Scientist: The target is a bacterial polymerase nucleotidyl transferase domain-containing protein: MTPLDQYSRIINDLCEKHKVKRLYAFGSVLTDKFSETSDIDFMVDFDSIDLQQYADNYFSLKFALEETLHRRVDLLEERALKNPFFKKAVEGQRRLIYGS

The starting design is an 89-residue minibinder: MTQADLERILLQSFKKIARFTIRMKKKAGGSTRAQIREQVIRDIERESNKSIPQPVTIMRDEGGLQVSDATVDRLIDKTTKKVIKEFFN

Predicted complex (target, then binder):
């Protein structure tokens, strides 16, 4: 159970609209350290999107999530993560929010 | 994809960030034009250091182009001027 559960239908709709294949939460939102001032960390894997449309799709999703959740969102695309140790650590502690 | 195409896409991204920041600051109230301008610059710079590398990195990796720091700074200045003027005349 996460603070995100009450928003699951809205988050699902946003993911469908923005061509999200999978969305994960990670970081403090999954822990007792999460607070009213905490950012929410998401990791996203998008379906195929033309490069010319990618940035618009990415920021539209990011800002819609910020509006829905009333706080800053860090939206990290899985393909963009370069540090294999960080990527492995997140994969071990992330929770699937949308997709399969 | 050309350098011009990449710069256009970055400019579109920076405009989205700027417009979102202004909309949120206007909704909250209590900020001057100068304070909002500074927040726009900070938000674009923050995304350039965290999130813009993600879209820009994907465009670079897939398109084989590089974006210099000078180009990023120029696009930030251009975007901030334009969007502030649109909202505040």
């Amino acid at each position: 159970m996460t603070p995100l559960d009450q928003y699951s239908r809205i988050i699902n709709d946003l993911c469908e609209k923005h061509k999200v294949k999978r969305l994960y939460a990670f970081g403090s939102v999954l822990t007792d350290k999460f607070s009213e001032t905490s950012d929410i960390d998401f990791m996203v894997d998008f379906d195929s999107i033309d490069l010319q449309q990618y940035a618009d799709n990415y920021f539209s999703l990011k800002f819609a999530l910020e509006e829905t959740l009333h706080r800053r969102v860090d939206l990290l695309e899985e393909r963009a993560l370069k540090n294999p140790f960080f990527k492995k650590a997140v994969e071990g502690q992330r929770r699937l929010i949308y997709g399969s | 994809m050309t350098q011009a195409d990449l710069e256009r896409i970055l400019l579109q991204s920076f405009k989205k960030i700027a417009r979102f920041t202004i909309r949120m600051k206007k909704k909250a109230g209590g900020s001057t034009r100068a304070q909002i301008r500074e927040q726009v610059i900070r938000d674009i710079e923050r995304e350039s250091n965290k999130s813009i590398p993600q879209p820009v990195t994907i465009m670079r990796d897939e398109g084989g182009l590089q974006v210099s720091d000078a180009t990023v700074d120029r696009l930030i200045d251009k975007t901030t001027k334009k969007v502030i003027k649109e909202f505040f005349n």

How does it sit?

Colleague: Every structure and binding effect we discuss is a computed prediction, not a measurement. The binder's first two helices lie across a mostly helical patch. From helix 1, Ser13, Lys16, Ile17 and Phe20 cover the target's Phe59 and Phe63. From helix 2, Pro55 rests against the target's Tyr54, Ala55, Tyr58 and Phe59. Salt bridges surround this aromatic centre.

Scientist: What comes of changing the binder's methionine 24 to glutamine and methionine 59 to phenylalanine?

Colleague: Met24, in helix 1, leans on the target's Glu67, and Met59, in helix 2, grazes the target's Leu51. The modelled interface is essentially unchanged, so the starting design stays. The new phenylalanine meets the target's Leu51 and Ala55, but the glutamine hardly reaches Glu67, and the binder's Arg23 and Asp43 lose salt bridges. Gains and losses may cancel.

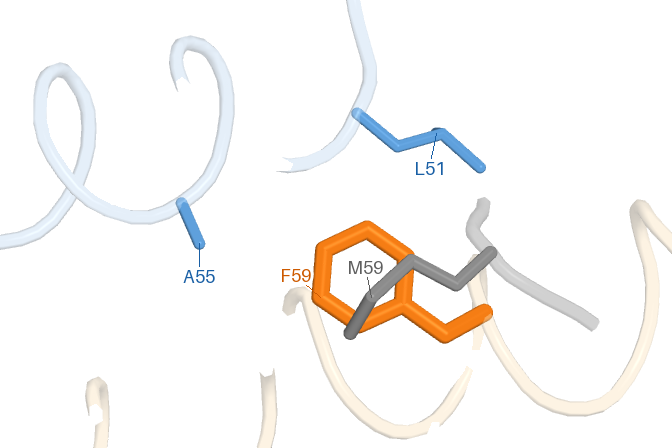
Methionine 59 to phenylalanine beside the target's Leu51 and Ala55, with the old side chain gray, the new one orange and target residues blue. Each close-up shows one of several predicted models, with close polar atoms joined by dashes; only those that persist from model to model count as bonds in the text.

Scientist: And serine 13 to valine with phenylalanine 20 to lysine?

Colleague: Ser13 touches the target's Phe59, and Phe20 lies against its Phe63 and Glu67. The modelled interface deteriorates sharply, and the mutant cannot be placed reliably. Putting a charge where a ring was may disrupt packing, though either substitution could be responsible.

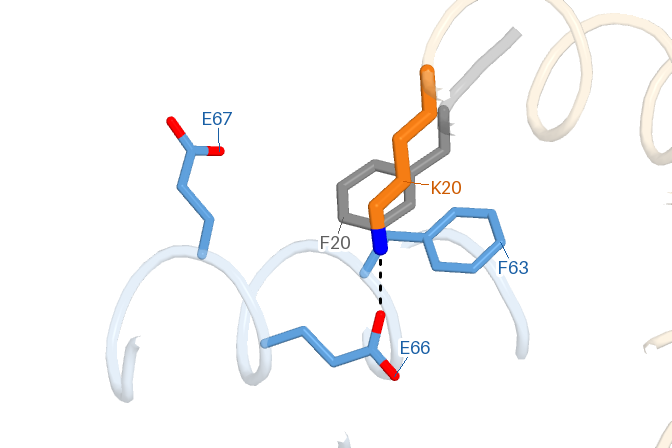
Phenylalanine 20 to lysine, with the target's Phe63, Glu66 and Glu67.

Scientist: In helix 2, what about arginine 46 to phenylalanine with glutamate 47 to aspartate?

Colleague: Arg46 pairs with the target's Asp39, close to its like-charged Arg72. Glu47 rests on the target's Phe59 and forms a salt bridge with its Lys62. Here the modelled interface deteriorates greatly, leaving no trustworthy pose. Aspartate may be too short for glutamate's job, but its effect is not isolated.

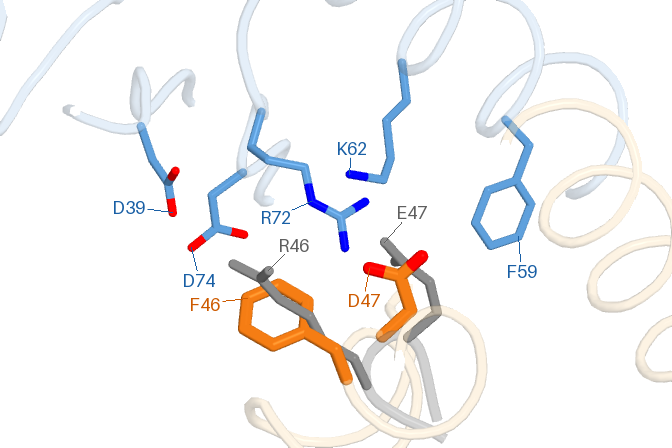
Glutamate 47 to aspartate and arginine 46 to phenylalanine, with the target's Asp39, Phe59, Lys62, Arg72 and Asp74.

Scientist: What does aspartate 61 to lysine do?

Colleague: Asp61, late in helix 2, forms a salt bridge with the target's Lys82. The modelled interface improves, making this mutant the best design so far. Lys61 has no stable partner, but the binder's Val56 and Met59 now meet the target's Phe59 and Leu51 respectively, while the binder's Lys16 and Glu62 lose salt bridges. The gain may come from a shift toward hydrophobic packing.

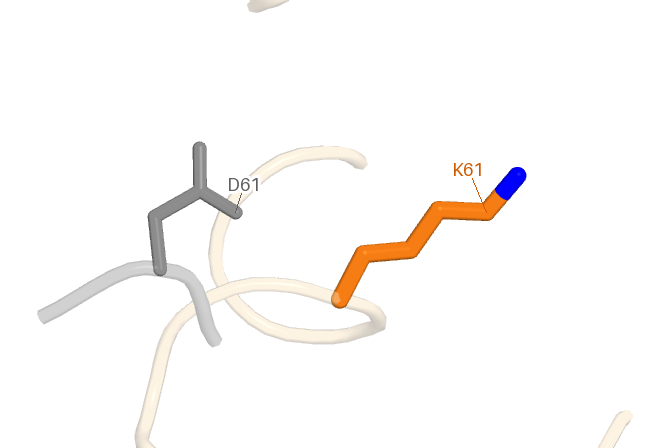
Aspartate 61 to lysine, with the old binder laid onto the new pose.

Scientist: Keeping Lys61, what about methionine 1 to valine with phenylalanine 20 to lysine?

Colleague: Met1, at the chain's tip, touches the target's Leu51, and Phe20 its Phe63. The modelled interface deteriorates severely, with no dependable placement. Lys20 is the suspect, since both mutants carrying it fare alike, but it never appears alone.

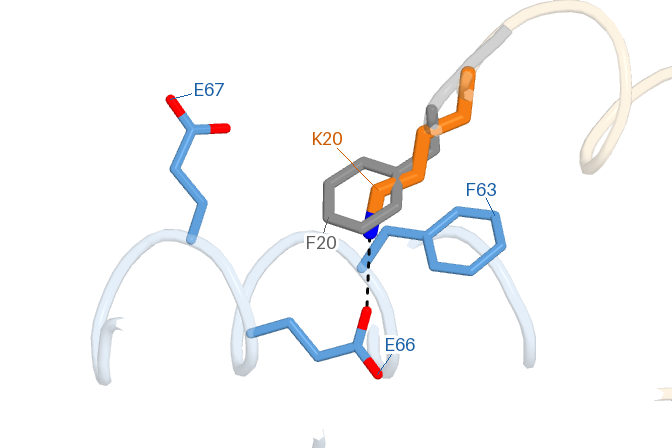
Phenylalanine 20 to lysine near the target's Phe63, Glu66 and Glu67.

Scientist: And isoleucine 17 to valine with valine 56 to glutamate?

Colleague: Both residues contact the target's Phe59, from helices 1 and 2, and Ile17 also reaches its Phe63. There is a large deterioration in the modelled interface. Val17 retains both partners, whereas Glu56 only brushes Phe59. A carboxylate beside that ring is plausibly costly, though the smaller valine may contribute.

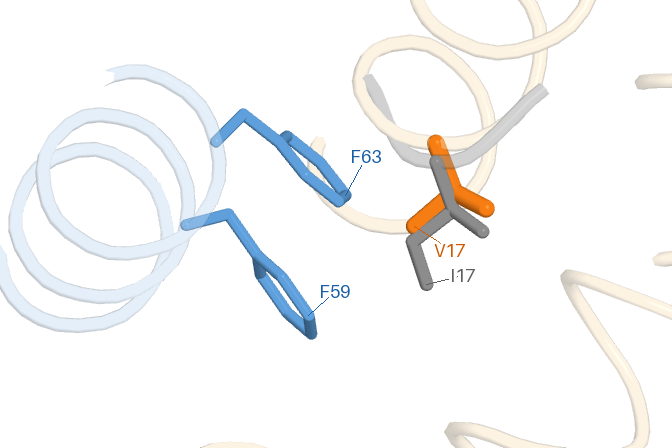
Isoleucine 17 to valine, with the target's Phe59 and Phe63.

Scientist: What about phenylalanine 20 to arginine alone?

Colleague: That replaces the ring lying on the target's Phe63, and the modelled interface deteriorates. Arg20 still touches Phe63 and adds salt bridges to the target's Glu66 and Glu67, but the binder's Ile17 leaves Phe63 and its Val56 leaves the target's Phe59. New charge pairs apparently cannot repay lost hydrophobic packing.

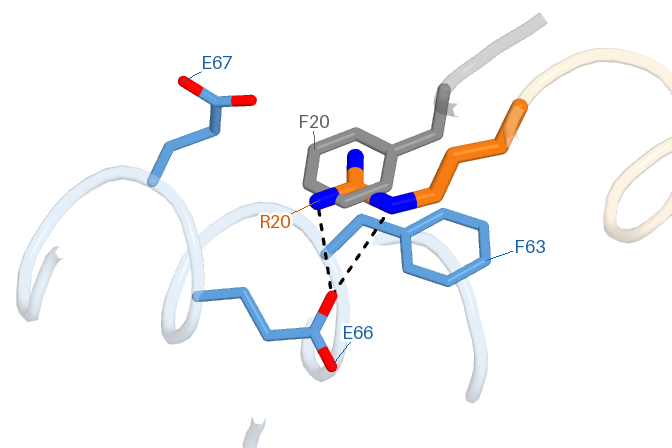
Phenylalanine 20 to arginine, with the target's Phe63, Glu66 and Glu67.

Scientist: How does isoleucine 9 to methionine with glutamate 47 to aspartate fare?

Colleague: Ile9, in helix 1, touches the target's Gln52, and Glu47 engages its Phe59 and Lys62. The modelled interface deteriorates steeply, and the pose is uncertain. Asp47 recurs here, suggesting that length matters as well as charge, although Met9 cannot be cleared.

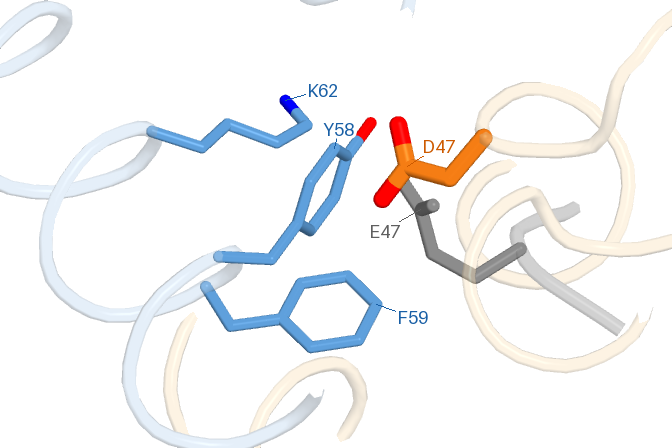
Glutamate 47 to aspartate, with the target's Tyr58, Phe59 and Lys62.

Scientist: And aspartate 43 to leucine?

Colleague: In the best design so far, this helix 2 residue only skims the target's Arg72. The modelled interface deteriorates greatly, without a credible pose. So faint a contact hardly explains that, though the acid may offset repulsion between Arg72 and the binder's Arg46.

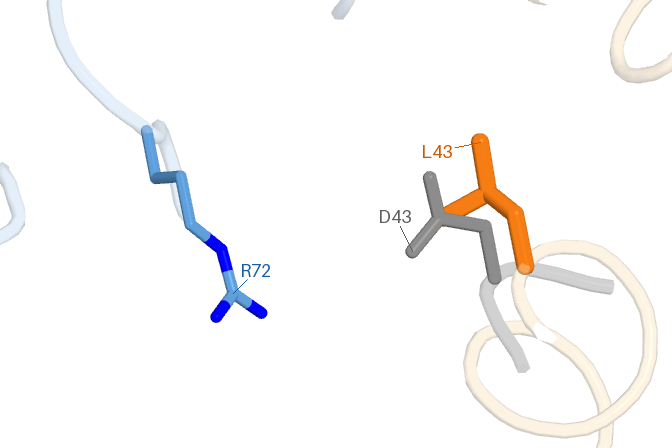
Aspartate 43 to leucine beside the target's Arg72.

Scientist: What happens with phenylalanine 20 to isoleucine?

Colleague: Phe20's partner is still the target's Phe63. The modelled interface deteriorates sharply, and no reliable arrangement emerges. Hydrophobicity alone seems insufficient: a short, branched side chain may lack the reach and flat face that phenylalanine offers and arginine partly imitates.

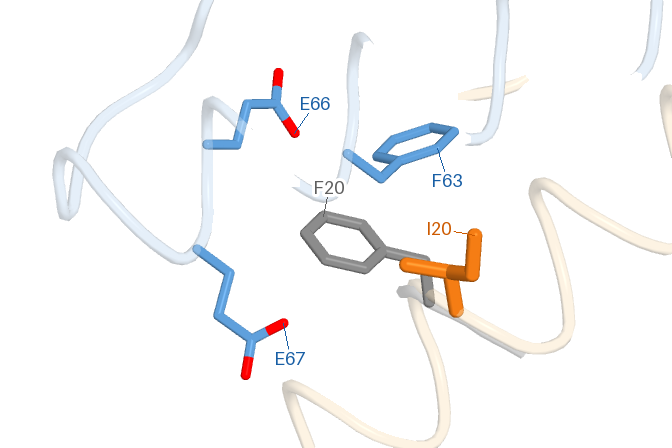
Phenylalanine 20 to isoleucine, with the target's Phe63, Glu66 and Glu67.

Scientist: A turn along that helix, what about arginine 23 to tyrosine?

Colleague: Arg23 makes a salt bridge with the target's Glu67. The modelled interface holds level, and the substitution is not kept. Tyrosine lies against Glu67 and hydrogen bonds to it, probably a fair exchange.

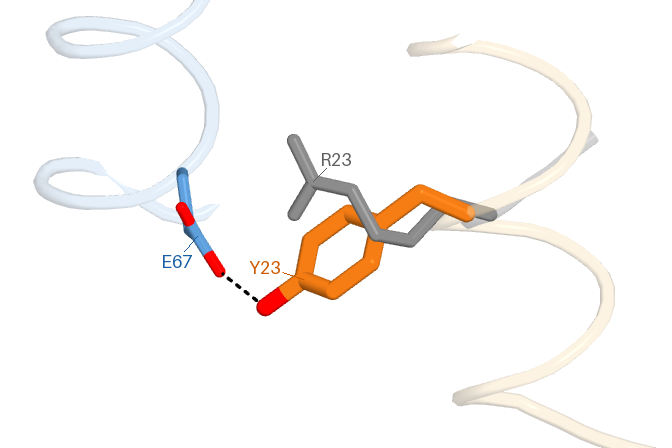
Arginine 23 to tyrosine beside the target's Glu67.

Scientist: And lysine 50 to phenylalanine?

Colleague: Lys50, in helix 2, sits near the target's like-charged Lys62. With this mutant the modelled interface deteriorates. The ring finds no lasting contact, although the binder's Lys16 regains its salt bridge. Lysine pairs with the target's Asp74 in the starting design, so this charged neighbourhood may suit it better.

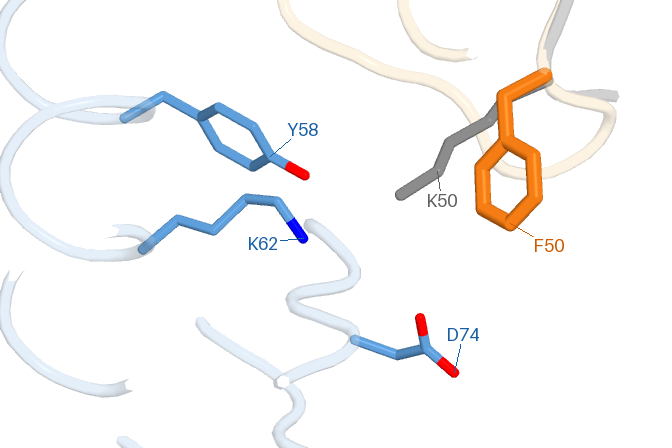
Lysine 50 to phenylalanine, with the target's Tyr58, Lys62 and Asp74.

Scientist: What about threonine 79 to valine with phenylalanine 87 to tyrosine?

Colleague: Both lie in helix 3, without consistent target contact. The modelled interface improves, and both join Lys61 in the best design so far. Neither new residue engages the target, so contacts do not explain the gain. An effect on the binder's fold is possible, but neither substitution can be credited alone.

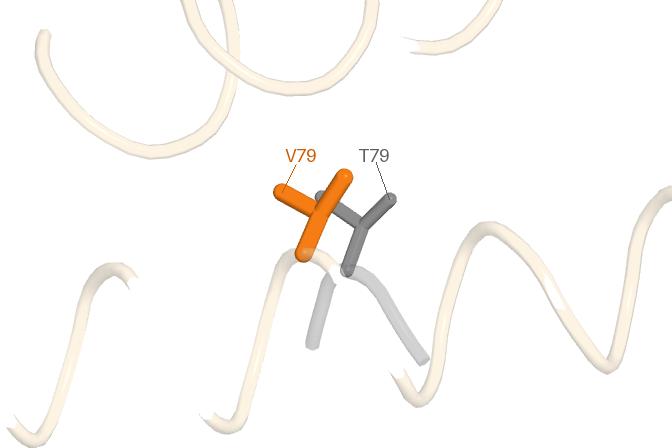
Threonine 79 to valine, with no target residue near enough to draw.

Scientist: From there, what does proline 55 to leucine do?

Colleague: Pro55 nestles against the target's Tyr54, Ala55, Tyr58 and Phe59. The modelled interface improves greatly, and this becomes the best design so far. Leucine keeps the same partners. The binder's Lys16 gains the target's Phe63 and a salt bridge to its Asp56, and the binder's Arg46 settles against the target's Arg72, while Ile9 of the binder loses its contacts. Proline lacks a backbone amide hydrogen and strains helices, so replacing it may let helix 2 sit better.

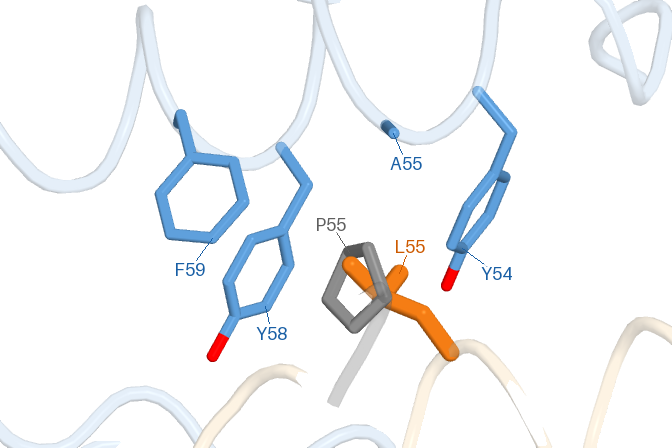
Proline 55 to leucine, with the target's Tyr54, Ala55, Tyr58 and Phe59.

Scientist: And arginine 8 to leucine?

Colleague: Arg8, early in helix 1, hydrogen bonds to the target's Gln52. The modelled interface is much the same, so arginine stays. Leucine makes no persistent contact, suggesting that this peripheral bond adds little.

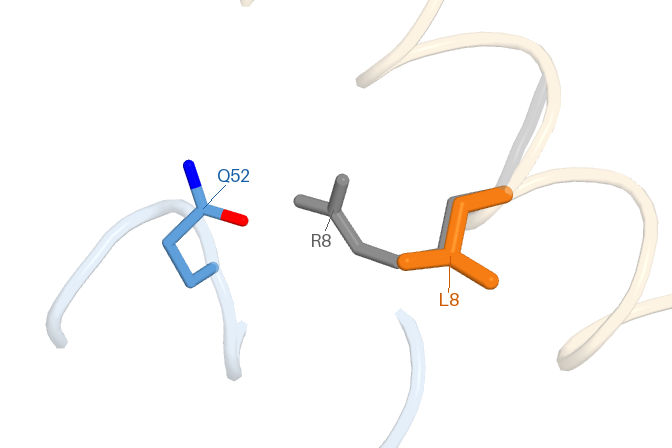
Arginine 8 to leucine near the target's Gln52.

Scientist: What about lysine 16 to methionine?

Colleague: Lys16 lies across the target's Phe59 and Phe63, pairs with its Asp56 and hydrogen bonds to its Ser60. Little changes in the modelled interface, and lysine is retained. Methionine rests on Asp56, Phe59 and Ser60 without the polar bonds, while the binder's Thr57 gains a hydrogen bond to the target's Lys82. A long side chain may matter more here than charge.

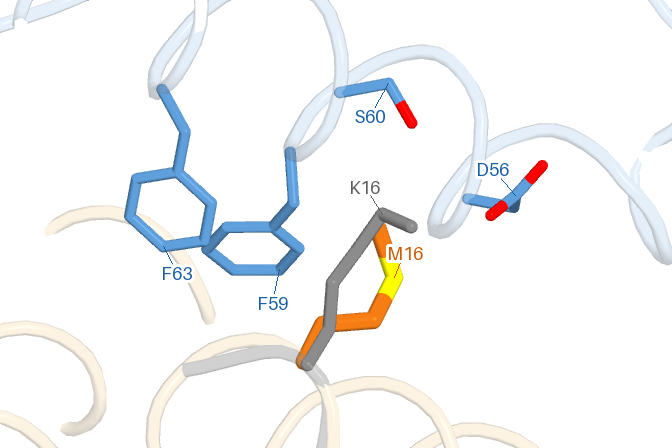
Lysine 16 to methionine, with the target's Asp56, Phe59, Ser60 and Phe63.

Scientist: And arginine 8 to threonine?

Colleague: This also replaces the partner of the target's Gln52. The modelled interface stays comparable, and the mutant is set aside. Threonine finds no regular contact, so the position seems tolerant.

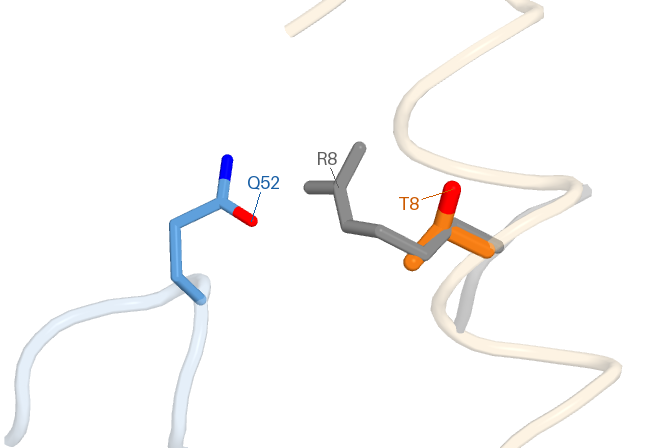
Arginine 8 to threonine near the target's Gln52.

Scientist: How about aspartate 5 to glycine with lysine 27 to asparagine?

Colleague: At opposite ends of helix 1, Asp5 grazes the target's Gln52 and Lys27 pairs with its Glu67. The modelled interface neither improves nor deteriorates appreciably, and neither substitution is kept. Both positions disengage, as do the binder's Met1 and Arg8, while its Thr57 hydrogen bonds to the target's Lys82. These edge contacts appear dispensable.

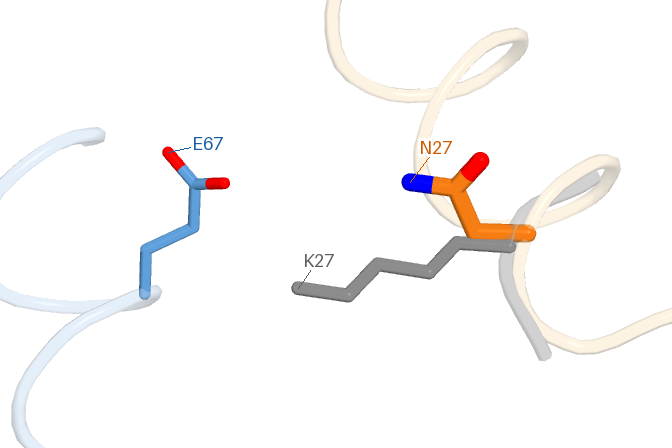
Lysine 27 to asparagine near the target's Glu67.

Scientist: And leucine 55 to valine?

Colleague: Leu55 contacts the target's Tyr54, Ala55, Tyr58 and Phe59. The modelled interface is about unchanged, so leucine remains. Valine reaches only Tyr54 and Ala55, while the binder's Thr57 and Ile58 gain contacts with the target's Lys82 and Arg79 respectively. This suggests that the earlier gain owes more to removing proline than to leucine's size.

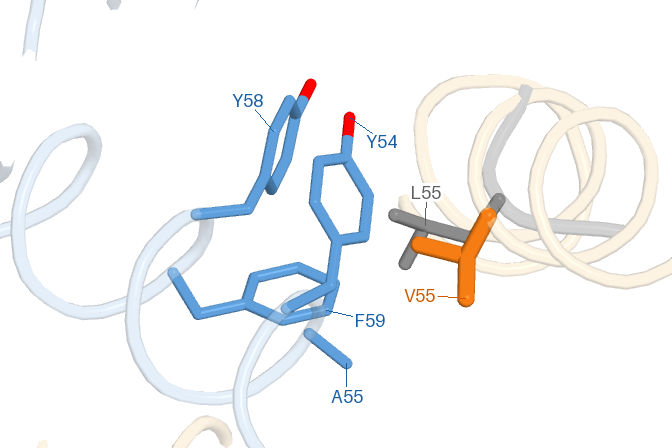
Leucine 55 to valine, with the target's Tyr54, Ala55, Tyr58 and Phe59.

Scientist: Which design is best overall?

Colleague: It combines proline 55 to leucine, aspartate 61 to lysine, threonine 79 to valine and phenylalanine 87 to tyrosine. Its interface is confidently predicted and far improved over the start: MTQADLERILLQSFKKIARFTIRMKKKAGGSTRAQIREQVIRDIERESNKSIPQLVTIMRKEGGLQVSDATVDRLIDKVTKKVIKEYFN

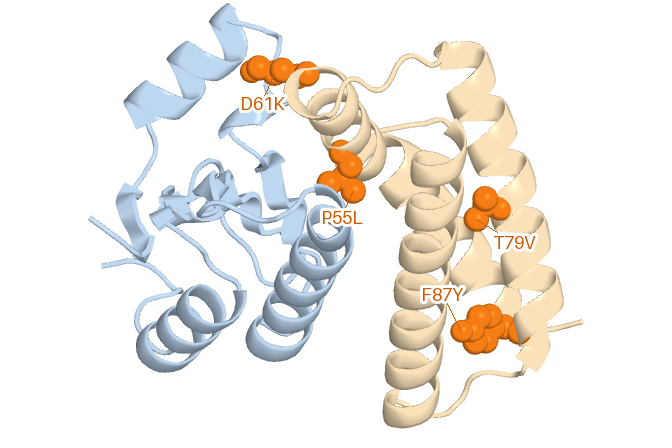
The whole final complex, with the target pale blue, the binder pale orange and side chains that differ from the start as orange spheres.

Scientist: So what does this target want from a binder?

Colleague: The predictions favor hydrophobic cover over the target's Tyr54, Tyr58, Phe59 and Phe63. On the binder, that means phenylalanine at 20, supported by Ile17, Ile52 and Ile58, and leucine or valine instead of proline at 55. In the final model, the binder's Ser51 and Gln54 also hydrogen bond to the target's Tyr58.

Around that centre, they favor keeping the binder's Asp43, Glu47 and Lys50 opposite the target's Arg72, Lys62 and Asp74 respectively. Lysine is preferred to aspartate at binder position 61, where it ends up hydrogen bonding to the backbone of the target's Arg79. The binder's Val79 and Tyr87 are favored as a pair, while its positions 8, 16, 23 and 27 tolerate the substitutions tried.

The predictions argue against trading the binder's Phe20 for a charged or short branched side chain, and against putting hydrophobic residues at 43 or 50. With less certainty, because these appear only in paired substitutions, they also disfavor shortening Glu47 or placing an acid at 56, beside the target's Phe59.